The target is a YCII-related domain-containing protein from a Candidatus Bathyarchaeota archaeon.

Target sequence: MKFDEFTVSFLLARPDAPKLREAEGNRLQDAHLRYLSKLHDEGNLLAPGPVIGPRTHPLRGFCIFRVPPDEAKKLMEDDPMFKAGRHIHEHHPWMVPTGVISFPKSHLPVSTSEVSD

Starting nanobody, numbered sequentially along the chain: QVQLVESGGGLVQTGGSLRLSCAASGRTDYIYNVGWFRQAPGKEREFVSSINLEYDTTFYANSVKGRFTISRDNAKNTVYLQMNSLKAEDTAVYYCAASRLNFLPLVRPGSADYWGQGTQVTVSS

Backbone model:
Amino acid sequence: MKFDEFTVSFLLARPDAPKLREAEGNRLQDAHLRYLSKLHDEGNLLAPGPVIGPRTHPLRGFCIFRVPPDEAKKLMEDDPMFKAGRHIHEHHPWMVPTGVISFPKSHLPVSTSEVSD
Amino acid sequence: QVQLVESGGGLVQTGGSLRLSCAASGRTDYIYNVGWFRQAPGKEREFVSSINLEYDTTFYANSVKGRFTISRDNAKNTVYLQMNSLKAEDTAVYYCAASRLNFLPLVRPGSADYWGQGTQVTVSS
């Protein structure tokens, strides 16, 4: 059996994320969405998405990258959420049996206004 | 399942004050946003104010900025709306709403996952 290899990236809330740094929260979230859309358009980010879970757990989002974990790490260090100190990341290789999943290109939202539909 | 119960509505004169409370119960750890919407007779439900429970970011409709203040008490799973300098146009049924979306502010009715039953606020001259 053959496997395809991707990078799975977890976007985790920092336990000590500063509350005083939220003054521009909506603009930060919009910038985050634009950055993910850019990475997707480039073919680097295959699938992003929020994870709906309890606030008592740090998991907030999940991304699948075409590039290896070290490359994904470099790309995500430019994420506005990471730079603002709200997120930390974990990047791991993820092996999937060939043919089980595909990642067509699509339009990703570039603002919270676009998502609210 | 989350349940939201509003209280604190009533009749008040123009220029007066009221404080609304929204008590949440159930799986409240899945709730990232809590807010208030209002609906006057013959009108659509409109945004009033909301708060993000992770970062304490607050949002206000322009019509209420400077008069209303949203706050929370985590120990009681309760969100408050302090309404000052009330006007006749503030008369409405006020609804508490909650959202599970950690990435989207609760500023539109369509973003809400849960709703309370509503509490009447009447401002008389």

Every structure and effect reported here comes from computational prediction rather than measurement.

For the binder carrying Y32W, N102H and R108K, predicted association with the target is favored over the starting design. W32 in CDR1 and H102 in CDR3 keep their predecessors' hydrogen bonds to the target backbone, although W32 gives up one to target R60. K108 in CDR3 adds a hydrogen bond to target S116 and a salt bridge to D117, which may explain the gain, though no substitution is tested alone. All three are carried forward.

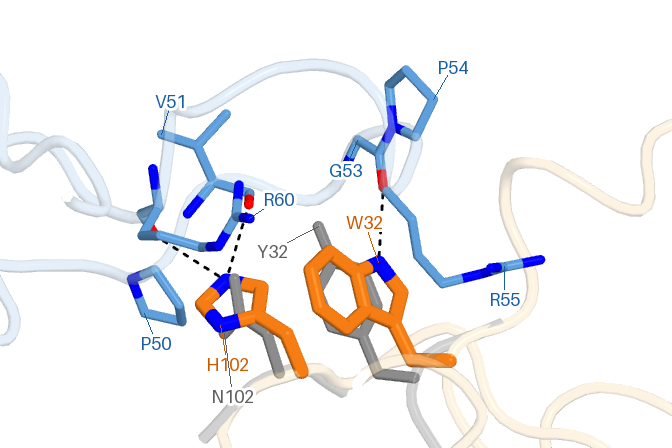
Y32W and N102H near target V51, G53, R55 and R60, with old side chains gray, new ones orange and target residues blue. Throughout, dashed lines are the polar contacts of just the one model drawn; the text goes by what most predictions agree on, which may be fewer bonds.

Carrying T28I, D29P and R100H, the binder forms a weaker predicted interaction than the best design so far. In CDR1, I28 gains a backbone hydrogen bond to target R55, and P29 preserves the aspartate's contacts with target P54 and R55. H100 in CDR3 sits more firmly against target I52. Binder H102 loses its bond to target V51, but the contacts offer no clear explanation.

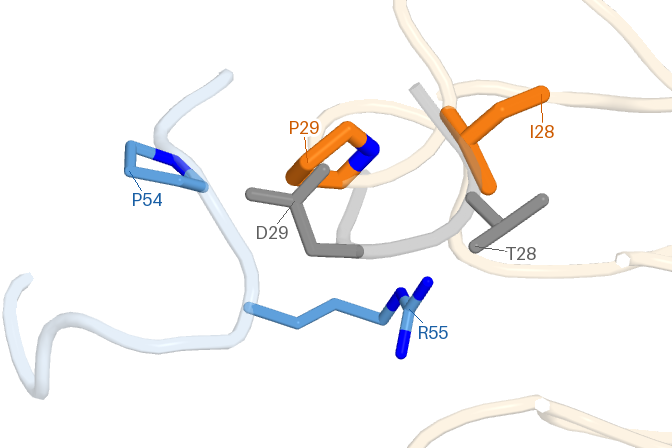
D29P and T28I near target P54 and R55.

The next variant has W32Y, L101D and F103V, and predicted affinity worsens. Restoring Y32 recovers the hydrogen bond to target R60. In CDR3, however, D101 loses leucine's light contact with target I52, and V103 reaches target P50 but no longer V115. A charge and a smaller side chain plausibly suit this nonpolar surface poorly.

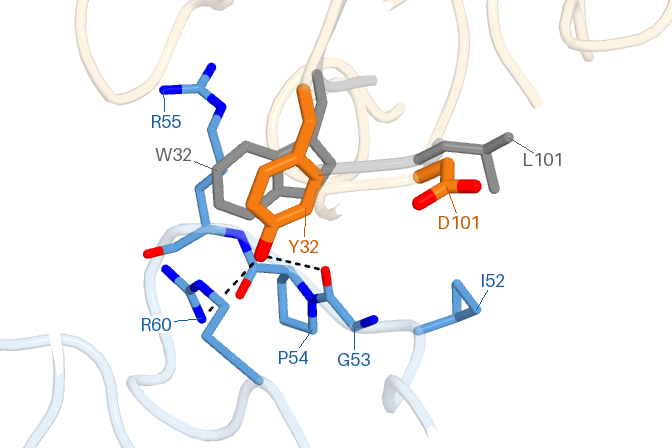
W32Y and L101D near target I52, G53, R55 and R60.

Predicted binding by the Y30E, Y55N, T57N and F103L variant trails that of the best design so far. Tyrosine 30 of the binder lay against target G53 and P54, whereas E30 only grazes G53. The two CDR2 asparagines make marginal contacts, and L103 keeps target P50 and V115 while adding Q29. Lost nonpolar cover at position 30 is one likely cost.

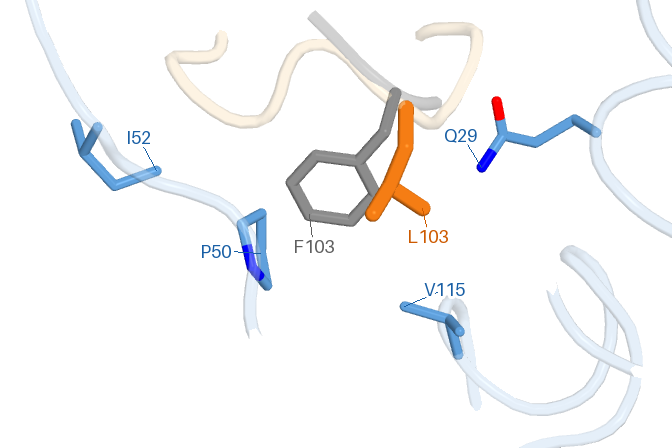
F103L near target Q29, P50, I52 and V115.

With L53P, F103L and P105Q, modelled association is disfavored relative to the best design so far. Q105 in CDR3 gains hydrogen bonds to target N26, T112 and S116, and L103 behaves as before. In CDR2, proline gives up leucine's contact with target R55. The added polar contacts apparently cannot offset that loss or the replacement of binder F103.

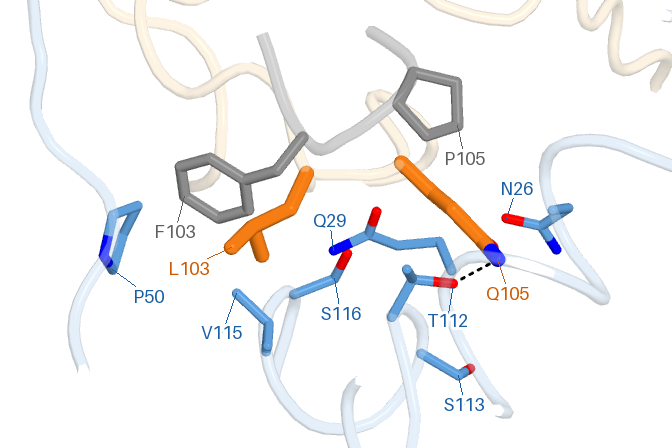
F103L and P105Q near target N26, P50, T112 and V115.

Carrying T28S, Y30F, T57I and L104I, the binder is expected to interact more weakly than the best design so far. S28 stays peripheral, F30 adds contact with target I52, and I57 settles against target E22. In CDR3, I104 keeps target T112 and V115 but loses S116, so a side chain that branches nearer the backbone may fit this helix less well.

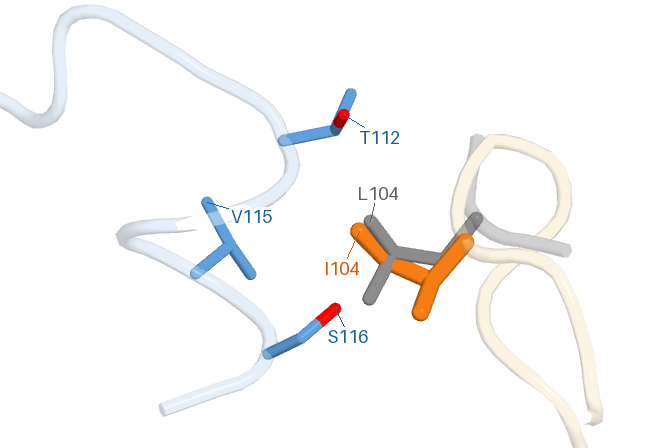
L104I near target T112, V115 and S116.

With E54I, F59V and H102E, predicted affinity declines. In CDR2, I54 rests against target R55 and V59 against target E22. E102 forms a salt bridge with target R60, but loses histidine's backbone hydrogen bonds to V51 and R60, while binder W32 loses its bond to target G53. The charge pair may be a poor exchange for this backbone recognition.

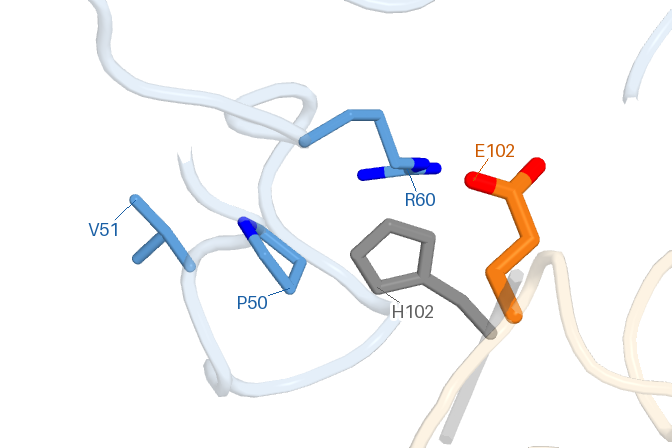
H102E near target P50, V51 and R60.

Computed binding by the D29E, Y30L and L53Y variant surpasses that of the best design so far. E29 retains the backbone hydrogen bond to target R55, L30 keeps target P54 but not G53, and Y53 takes over leucine's place against R55. Elsewhere, binder D56 gains a salt bridge to target K19, and binder E54 and L101 close in on target R60 and I52, respectively. The benefit may come from these indirect adjustments. All three substitutions are kept.

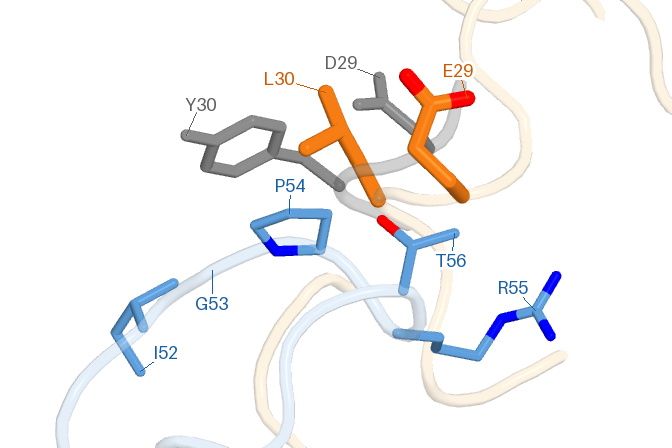
D29E and Y30L near target G53, P54 and R55.

For the binder carrying L30I, T57I and L104F, predicted association is strongly disfavored relative to the best design so far. I57 gains contact with target L20, E22 and G25, and F104 trades target S116 for L33 and T112. Meanwhile, binder residues 30 and 32 both lose target P54, and F103 loses target V115. The changes appear to loosen two nonpolar patches at once.

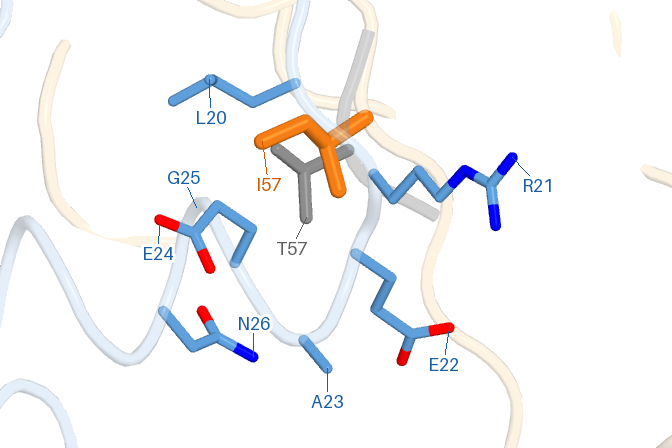
T57I near target L20, E22 and G25.

Carrying E29V, F59D and R100L, the binder forms a much weaker predicted interaction than the best design so far. V29 preserves the contacts with target P54 and R55, and L100 leans on target I52. D59 replaces a ring that lay against target N26 with a negative charge near target E22. Repulsion is a likely contributor, and binder W32 also loses its hold on target G53 and P54.

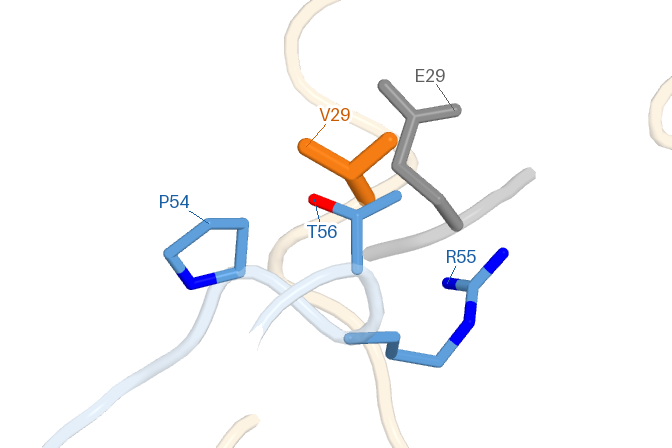
E29V near target P54, R55 and T56.

Next come Y53S, L101D and L104F, and predicted affinity falls sharply. S53 hardly reaches target R55, D101 abandons target I52, and F104 keeps target V115 but loses S116. Each position gives up contact, suggesting that small or charged residues cannot replace the larger uncharged ones at 53 and 101.

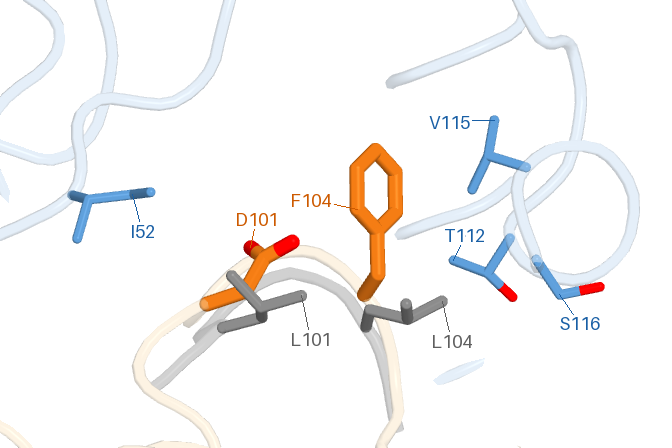
L104F and L101D near target I52, V115 and S116.

Modelled binding by the Y55H, F103I and L104V variant trails that of the best design so far. H55 in CDR2 adds a hydrogen bond to target R86, and V104 retains target V115 and S116. I103 keeps target P50 and gains Q29, but loses I52 and V115, probably because it cannot span the surface that phenylalanine covers.

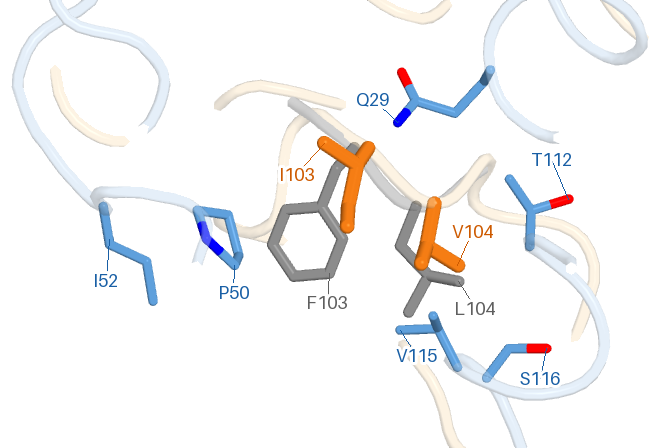
F103I and L104V near target P50, I52, V115 and S116.

With T57I, H102M and F103V, predicted association is far less favorable than for the best design so far. The complex has no reliable modelled arrangement, so new contacts cannot be assigned. Binder H102 had hydrogen-bonded to the backbone of target V51 and R60, and F103 had covered target P50, I52 and V115. Replacing both neighbors may unseat CDR3.

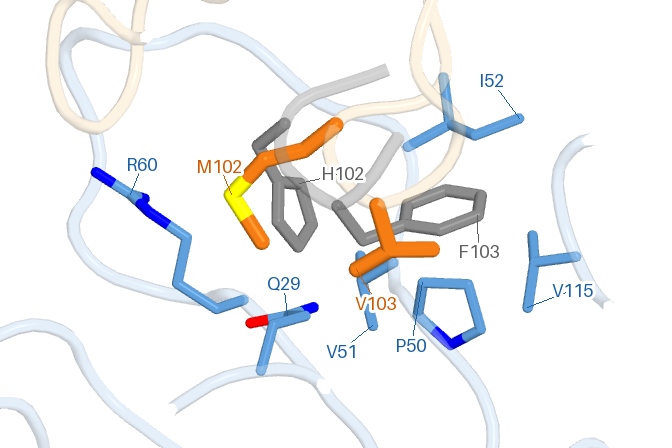
F103V and H102M near target P50, V51, R60 and V115.

Carrying L30F, T57W, V107R and G110S, the binder forms a stronger predicted interaction than the best design so far. F30 extends from target P54 across G53 and I52. Where threonine only brushed target G25, W57 lies along R21, E22 and G25 and hydrogen-bonds to the L20 backbone. In CDR3, previously uninvolved position 107 now forms a salt bridge with target E22, while S110 grazes target S116.

Binder H102 loses its bond to target V51, so that bond appears dispensable. F30 also appeared in an earlier, unfavorable variant, which points tentatively to W57 and R107 as the source of the gain. All four substitutions are carried forward.

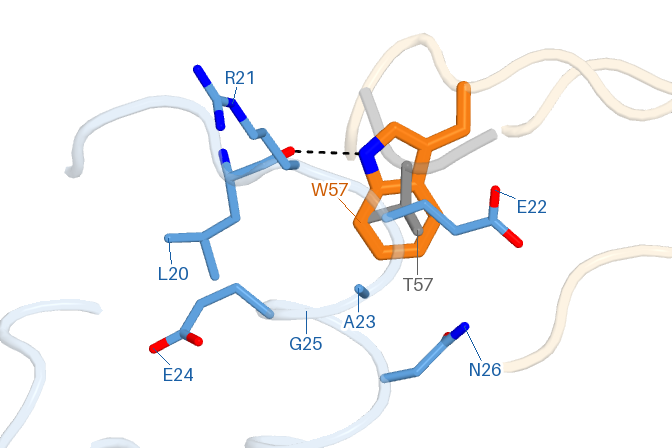
T57W near target L20, R21, E22 and G25.

With F30N, E54S and Y55M, predicted affinity worsens. N30 retains only faint contact with target G53 and P54. S54 gains a backbone hydrogen bond to target R86 but forfeits salt bridges to R60 and R86. M55 reaches target L20 and M81, while binder W57 loses its bond to L20. Reduced nonpolar cover and lost charge pairing probably outweigh the additions.

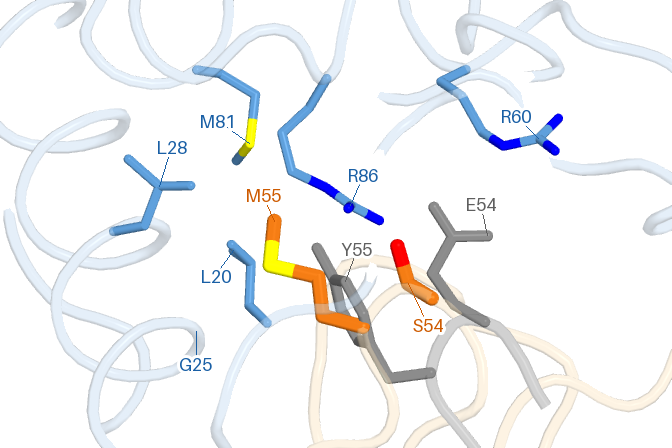
Y55M and E54S near target L20, R60, M81 and R86.

The best design overall combines D29E, Y30F, Y32W, L53Y, T57W, N102H, V107R, R108K and G110S. It has a confidently modelled interface and is predicted to bind far better than the starting design.

Final sequence: QVQLVESGGGLVQTGGSLRLSCAASGRTEFIWNVGWFRQAPGKEREFVSSINYEYDWTFYANSVKGRFTISRDNAKNTVYLQMNSLKAEDTAVYYCAASRLHFLPLRKPSSADYWGQGTQVTVSS

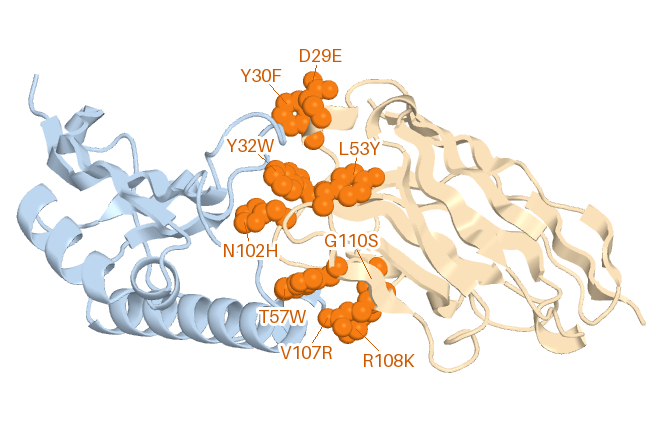
The final complex, with the target pale blue, the binder pale orange and side chains that differ from the start as orange spheres.

Because substitutions come in groups, preferences at single positions are inferences. The predictions favor a CDR1 that hydrogen-bonds to the backbone of target G53 and contacts R55, with W32 and a sizeable nonpolar residue such as phenylalanine at 30. Binder Y53 and H102 lie against target R55 and R60, respectively. In CDR3, they favor L101, F103 and L104 over the target surface formed by P50, I52 and the T112 to S116 helix, and in CDR2 a tryptophan at 57 along target L20 to G25.

The favored charges complement the target: binder E54 pairs with target R60 and R86, D56 with K19, R107 with E22, and K108 with D117. The predictions argue against aspartate at binder positions 59 or 101, polar residues at 30, proline or serine at 53, and replacing H102, F103 or L104. Extra hydrogen bonds do not appear to compensate when nonpolar cover is lost.